The binder covers a surface of FAD assembly factor SdhE, from an unclassified Sandarakinorhabdus, that is formed by several helices, nearby loops and the C-terminal end of the sequence shown. It is an antibody Fv with heavy (HC) and light (LC) chains. All structures and effects described here are computed predictions, plausible but not confirmed by measurement.

The target sequence is: MSHDHRLRRLNFRAWHRGTKEADLLIGGFATRYAAGWNDAELRWFEAILDEQDVDVMGWAFGTIAVPPAFQGPLMDDLKKLDYVAVAMR

The starting design is: VH: EVKLVESGGGLVAPGGSLKLSCAASGFTFSSSNMSWVRQTPEKRLEWVAYILSFFNLKYYPDTVKGRFTISRDNAKNTLYLQMSSLKSEDTAIYYCIRIDEDIDYWGQGTTLTVSS VL: DVLMTQTPLSLPVSLGDQASISCRSSQTLLDFYGESYLEWYLQKPGQSPKLLIYRVSNRASGVPDRFSGSGSGTDFTLKISRVEAEDLGVYYCFQFLYLPLTFGGGTKLEIK

Folding the sequences together gives this model.
Amino acid sequence: MSHDHRLRRLNFRAWHRGTKEADLLIGGFATRYAAGWNDAELRWFEAILDEQDVDVMGWAFGTIAVPPAFQGPLMDDLKKLDYVAVAMR
Amino acid sequence: EVKLVESGGGLVAPGGSLKLSCAASGFTFSSSNMSWVRQTPEKRLEWVAYILSFFNLKYYPDTVKGRFTISRDNAKNTLYLQMSSLKSEDTAIYYCIRIDEDIDYWGQGTTLTVSS
Amino acid sequence: DVLMTQTPLSLPVSLGDQASISCRSSQTLLDFYGESYLEWYLQKPGQSPKLLIYRVSNRASGVPDRFSGSGSGTDFTLKISRVEAEDLGVYYCFQFLYLPLTFGGGTKLEIK
């Protein structure tokens, strides 16, 4: 699968979480940041997509402790929430 | 019919404070994203603040961050902009805006003048 | 910050002329799906700005079809096929992809 096809697939998964809130947060994050990701960063996000949305949102808002496996610069970006502001325009 | 009416503008000395209000009607206020945009005397438009219905997340440009606070009162259908540490460059007409996917609704504006 | 540069700053026309206004962004406004988040506003004298065009080329409700938008990425154009008196005012482009949200400096459409 080409890098472009992989990005399109993960963006689709990110926007189809089943609630408007999770779509905005997770989908908005992917739309904003994913185009610049390397393979390791893509694997990180694919693992995020396999987690429960309530946990991912809790990590982003800082209400649930981030597991060590997900800590790092991408989690720091997720916590910025700037991508939510523009996601539904 | 969507209606947005700003009030609370006036003349303030530099360093002063002022709170703008925007009375909203004709839509479900609590589920709406709202913004303030200002127009300078030079006719430039500048985004000032944005509040989402999503967890009331709030956003500001660096020019006003720390000095301005956007807030909402869903029981009163009212949007606010609390401004402090005002500078002459804050002089503008301030517009209240409801953001929708395909349509923005702008109020008539309220004028703030910051002058010594 | 995304800088939005409009040209011309002033566009004198005769009624019935075609008008063309350019807007350029300092960085691409394309999202992951290829949509560009560029809007056009018209502020008529004594009024607040009103949305004309969203996502480059979609006319807002009630906007006549003599208004058309085009472009992609960093270069965008608003065209008015036959200028009418009600079209006079200041046109602003606006990007809604990156914070801070930013407007162009405006283009005044006025009678020669």

Numbering is sequential along each chain, and residues without an HC or LC label belong to the target. Each mutant is built on the best design so far and compared with it.

HC Ile99Leu leaves predicted binding unchanged. The isoleucine rests against target Arg89, whereas leucine only grazes it. The looser contact seems to cost little, and the starting design is retained.

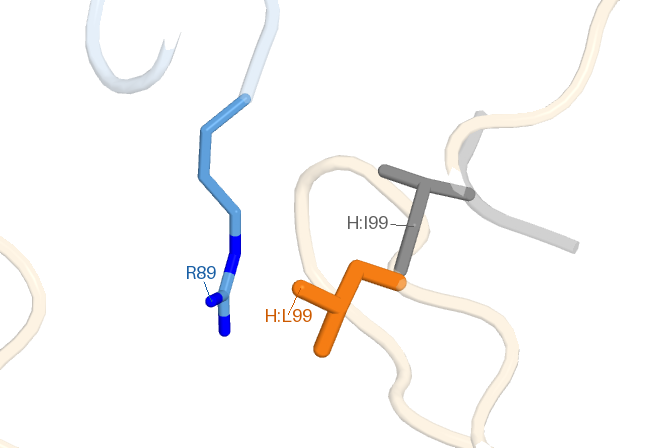
HC Ile99Leu is shown beside Arg89, with the old side chain gray, the new one orange and the target blue. In every panel, a dashed line is a polar contact in that particular model; only those that persist from model to model count as bonds in the text.

LC Leu99Gly is also computed to be neutral. Packing against target Asp82 gives way to a hydrogen bond between the backbones, and the binder shifts. HC Asn33 gains hydrogen bonds to the backbone of Ala87 and Met88, perhaps offsetting contacts lost at Val84 and Ala85.

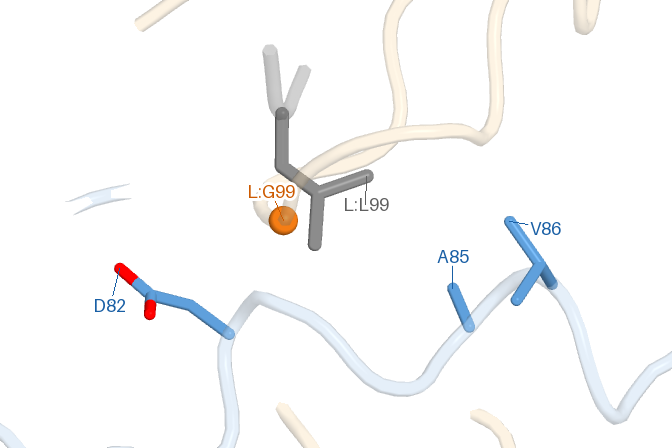
LC Leu99Gly appears with target Asp82, Ala85 and Val86.

HC Ile99Gln with LC Phe32Tyr comes out far behind in the prediction. The isoleucine originally meets target Arg89, and the phenylalanine covers Leu7, Arg8, Asn11 and Thr31. The mutant cannot be placed reliably, so its contacts offer no explanation.

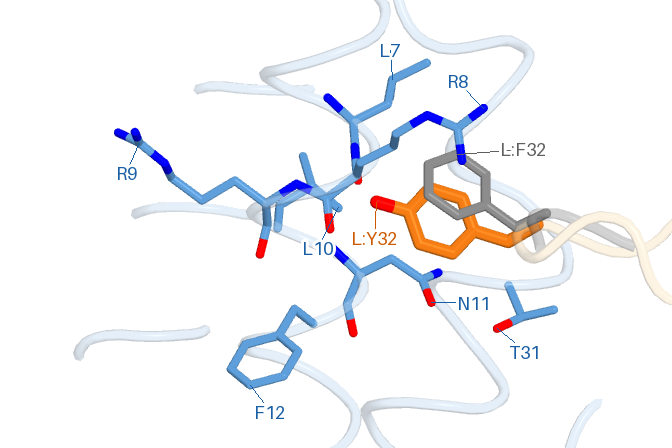
LC Phe32Tyr is overlaid on the earlier pose, near target Leu7, Arg8, Asn11 and Thr31.

LC Phe32Val is expected to hurt. Valine keeps target Asn11 and Thr31 and reaches Ala35, but gives up Leu7 and Arg8. Poorer coverage of that helix is a likely cause.

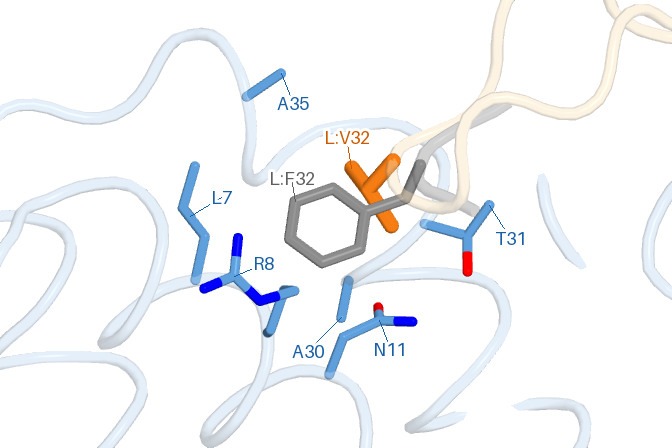
LC Phe32Val is drawn with target Leu7, Arg8, Asn11, Thr31 and Ala35.

HC Tyr59Phe is computed to be strongly favorable and is carried forward. Removing the hydroxyl ends a hydrogen bond to the backbone of target Leu81, and the ring moves from Ala85 to lie against Leu81 and Asp82. HC Phe55 also gains Glu21. Nonpolar packing may suit this site better than a hydroxyl that must shed water and align with a partner.

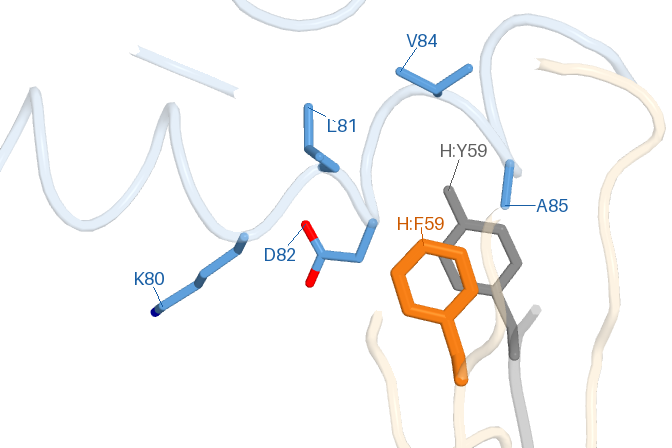
HC Tyr59Phe is shown near target Leu81, Asp82 and Ala85.

With HC Phe55Leu and LC Leu97Ser/Tyr98Asn, predicted binding is greatly reduced. HC Leu55 keeps target Phe61 but loses Glu21. Both LC positions stop packing against Arg32, although the asparagine hydrogen-bonds to it. Salt bridges from HC Asp104 and LC Glu39 to Arg89 also disappear, and no single substitution can be blamed.

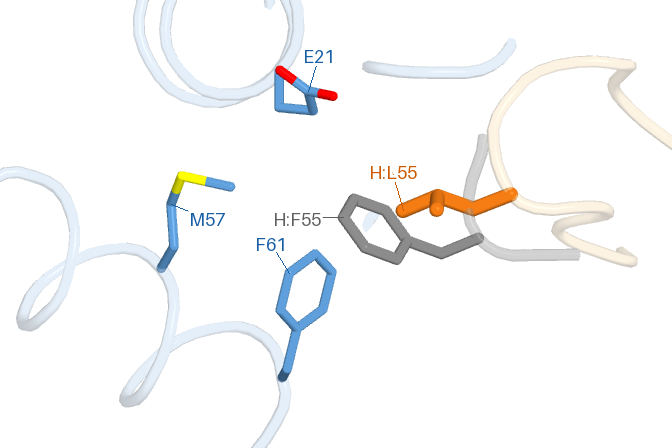
HC Phe55Leu appears with target Glu21, Met57 and Phe61.

The mutant combining HC Phe54Leu/Asp104Glu and LC Phe96Trp is expected to be a weaker binder. HC Phe54 spans target Glu21, Leu24, Leu25, Phe61, Val84 and Met88, of which leucine retains only Met88. The glutamate and tryptophan both preserve their interactions with Arg89, making the lost HC ring a plausible, though not isolated, cause.

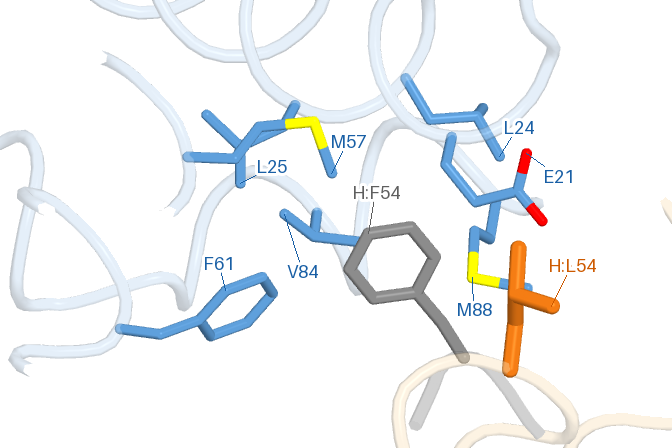
HC Phe54Leu is drawn among target Glu21, Leu24, Leu25, Phe61, Val84 and Met88.

LC Tyr37Asn is computed to be highly unfavorable. Tyrosine leans on target Val86, while asparagine makes no lasting contact, probably because it is too short to cross the gap.

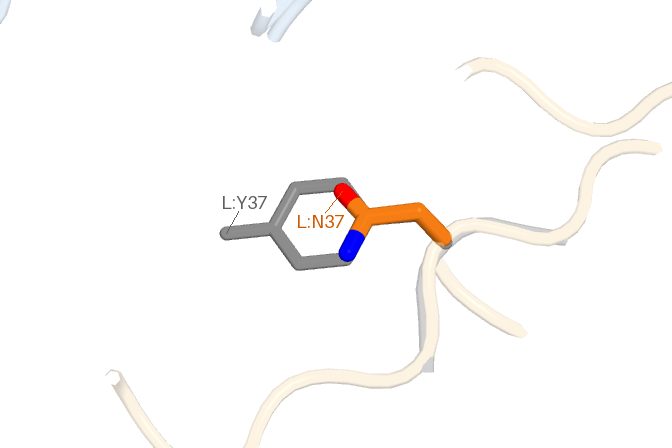
LC Tyr37Asn is shown with the old binder overlaid on the new pose and no target residue near enough to draw.

HC Asn33Lys/Leu57Ile falls far behind in the prediction. Where asparagine only brushes target Met88, lysine packs against it and hydrogen-bonds to the backbone there and at Ala87. Isoleucine, like leucine, meets Phe61 and Leu81. However, HC Tyr50 and HC Leu52 lose Ala85 and HC Phe54 loses Val84, so disturbed packing may outweigh the new bonds.

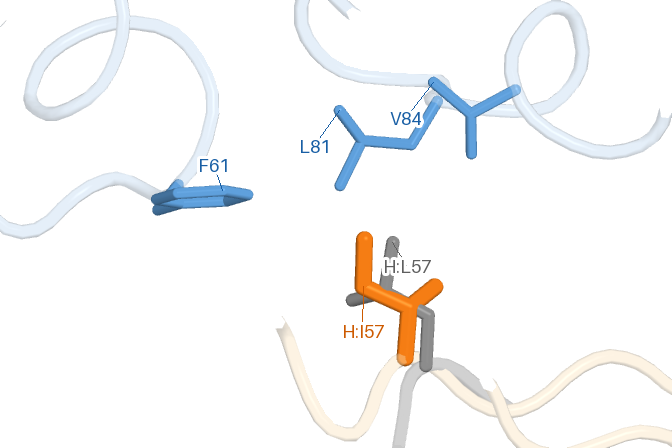
HC Leu57Ile appears beside target Phe61, Leu81 and Val84.

LC Asp31Glu reduces predicted binding. Aspartate sits against target Thr31, but glutamate scarcely meets it. Since the charge is the same, the extra methylene presumably spoils the fit.

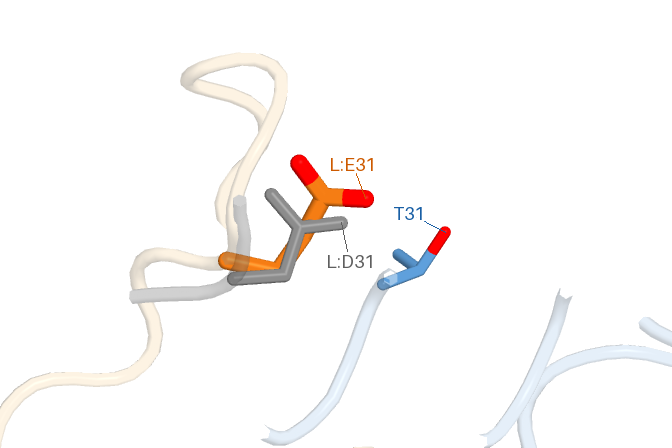
LC Asp31Glu is shown with target Thr31.

LC Phe96Gln is expected to hurt considerably. The ring lies against target Arg89, whereas glutamine merely skims Val86, Met88 and Arg89. An aromatic face is a good partner for arginine, and new hydrogen bonds from the HC backbone to Arg89 apparently cannot replace it.

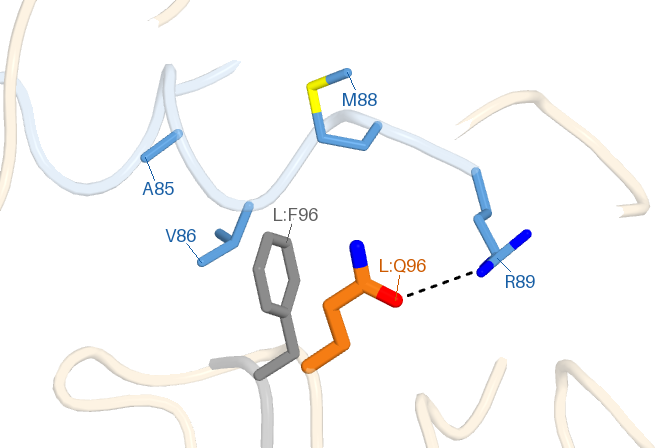
LC Phe96Gln is drawn with target Val86, Met88 and Arg89.

HC Phe59Leu with LC Tyr33Arg/Leu101Asn comes out ahead in the prediction and becomes the best design so far. HC Leu59 keeps target Asp82 but releases Leu81. LC Arg33 packs against Asn11, giving up the tyrosine's hydrogen bond there and its contact with Thr31. LC position 101 has no stable contact before or after. These local changes do not explain the gain, which may arise nearby, where HC Asn33 and HC Tyr50 settle against Met88 and HC Leu57 against Val84.

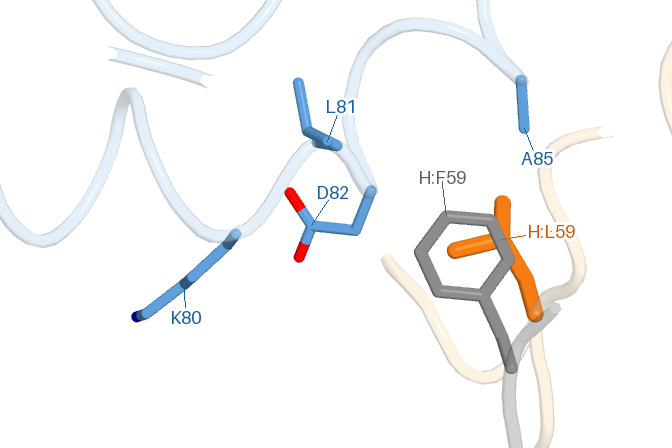
HC Phe59Leu appears near target Leu81, Asp82 and Ala85.

LC Asp31Tyr is computed to be very unfavorable. Contact with target Thr31 persists, but LC Phe32 loses Leu10, LC Arg33 loses Asn11 and LC Leu51 loses Arg89. As with glutamate, a larger side chain seems to fit poorly here.

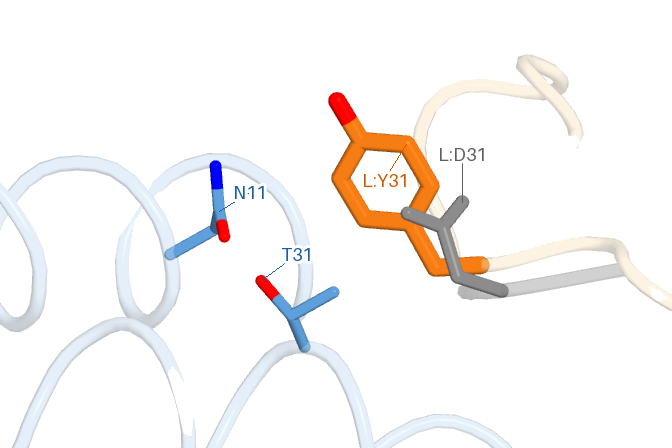
LC Asp31Tyr is shown beside target Asn11 and Thr31.

HC Phe54Arg with LC Leu99Gln is expected to give a much weaker binder. Arginine forms a salt bridge with target Glu21 but abandons the ring's contacts with Leu24, Leu25, Met57, Phe61 and Val84. Glutamine keeps Asp82 and adds hydrogen bonds to the backbone of Leu81 and Val84, and the binder shifts. The polar gains probably cannot repay the lost hydrophobic burial.

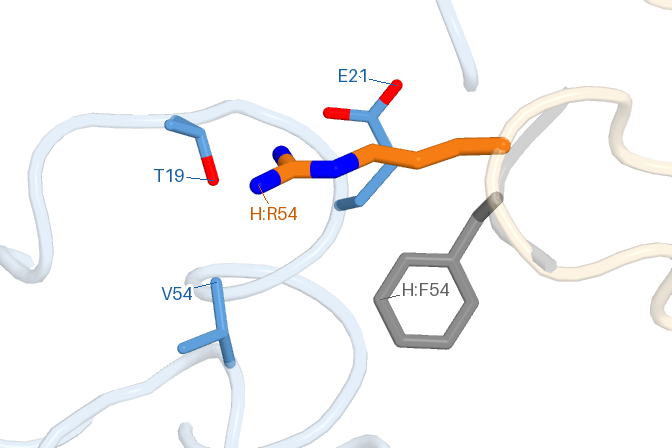
HC Phe54Arg is drawn near target Thr19, Glu21 and Val54, with the old binder overlaid on the new pose.

With LC Arg33Ile/Arg55Met, predicted binding is improved, and both substitutions are kept. Isoleucine retains target Asn11 and adds Leu7, while methionine makes no lasting contact in place of a hydrogen bond to the Arg89 backbone. Either the added nonpolar packing or reduced positive charge near target arginines could be responsible.

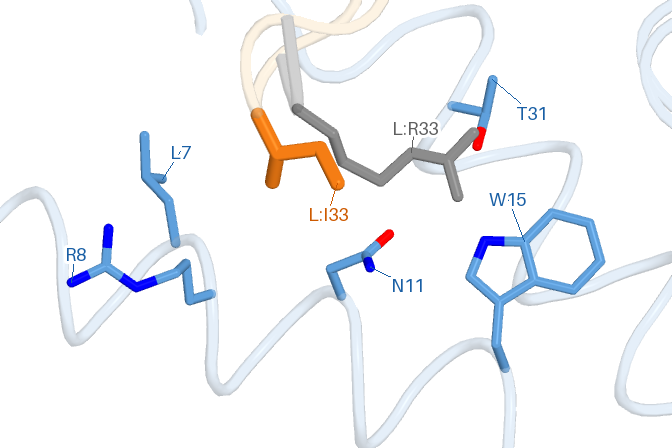
LC Arg33Ile appears with target Leu7, Arg8, Asn11 and Trp15.

HC Tyr50Ala comes out behind in the prediction. Tyrosine lies against target Ala85 and Met88, and alanine holds neither. HC Asn33 also loses its hydrogen bond to the Met88 backbone, suggesting that the ring helps position this segment.

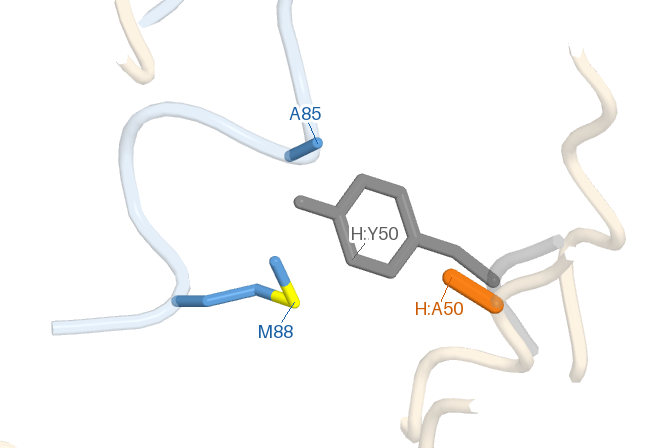
HC Tyr50Ala is shown with target Ala85 and Met88.

HC Asp100Tyr/Glu101Ser makes no appreciable difference to predicted binding and is not adopted. The glutamate's packing against target Arg89 is lost, but the backbone hydrogen bond passes from HC position 100 to HC Ser101, which may explain the tolerance.

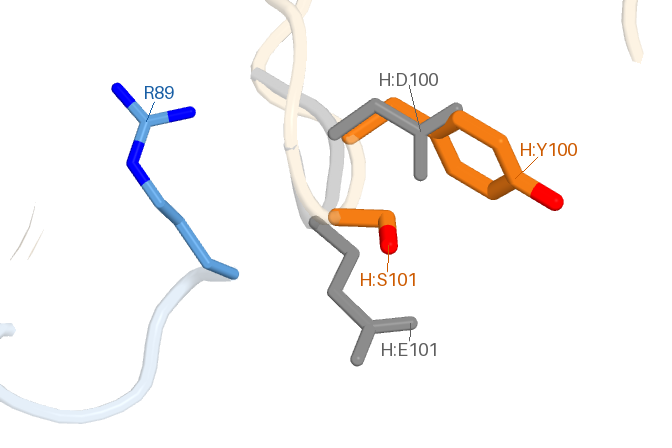
HC Asp100Tyr/Glu101Ser is drawn beside target Arg89.

LC Phe32Pro comes out level in the prediction, so phenylalanine stays. Proline keeps target Leu7, Asn11, Ala30 and Ala34, trading Leu10 and Ala35 for Thr31. Unlike valine, it preserves the Leu7 contact, which may matter more than aromaticity, although the two mutants have different backgrounds.

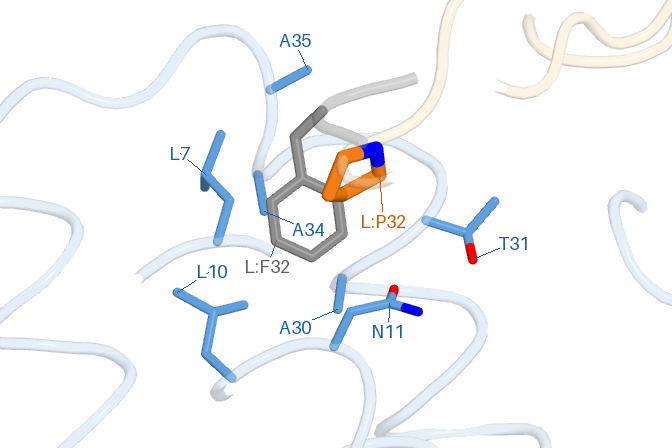
LC Phe32Pro appears among target Leu7, Asn11, Ala30, Thr31 and Ala34.

The best design overall carries HC Tyr59Leu and LC Tyr33Ile/Arg55Met/Leu101Asn. It is expected to be a much stronger binder than the starting design, and its interface is modelled with confidence.

Its sequence is: VH: EVKLVESGGGLVAPGGSLKLSCAASGFTFSSSNMSWVRQTPEKRLEWVAYILSFFNLKLYPDTVKGRFTISRDNAKNTLYLQMSSLKSEDTAIYYCIRIDEDIDYWGQGTTLTVSS VL: DVLMTQTPLSLPVSLGDQASISCRSSQTLLDFIGESYLEWYLQKPGQSPKLLIYMVSNRASGVPDRFSGSGSGTDFTLKISRVEAEDLGVYYCFQFLYLPNTFGGGTKLEIK

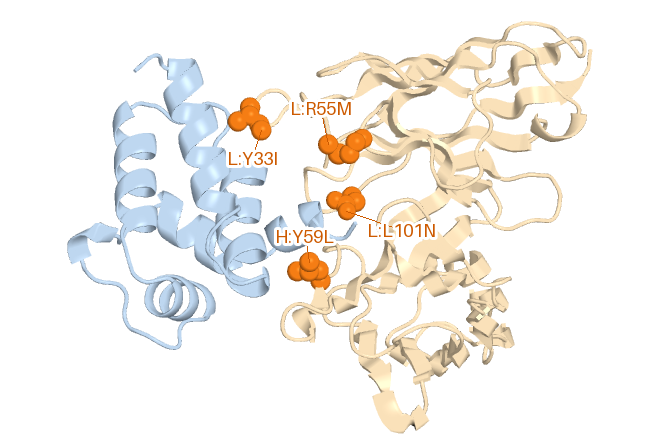
The final complex is shown with the target pale blue, the binder pale orange and the substituted side chains as orange spheres.

The predictions favor a binder that covers the target's nonpolar surfaces while holding its C-terminal end. HC Phe54, beside HC Phe55, supplies a broad aromatic ring for the patch around Leu24, Leu25, Met57 and Phe61. Aromatic residues are also preferred at HC Tyr50, LC Tyr37 and LC Phe96, near the stretch from Ala85 to Arg89, while HC Asp104 and LC Glu39 provide acidic partners for Arg89. HC position 59 does best with a nonpolar side chain against Asp82. Around Leu7, Asn11 and Thr31, the favored arrangement is a short LC Asp31 followed by nonpolar residues that reach Leu7. The predictions argue against enlarging LC Asp31, trimming the rings on the Phe61 patch and C-terminal stretch, or exchanging broad packing for added hydrogen bonds and salt bridges.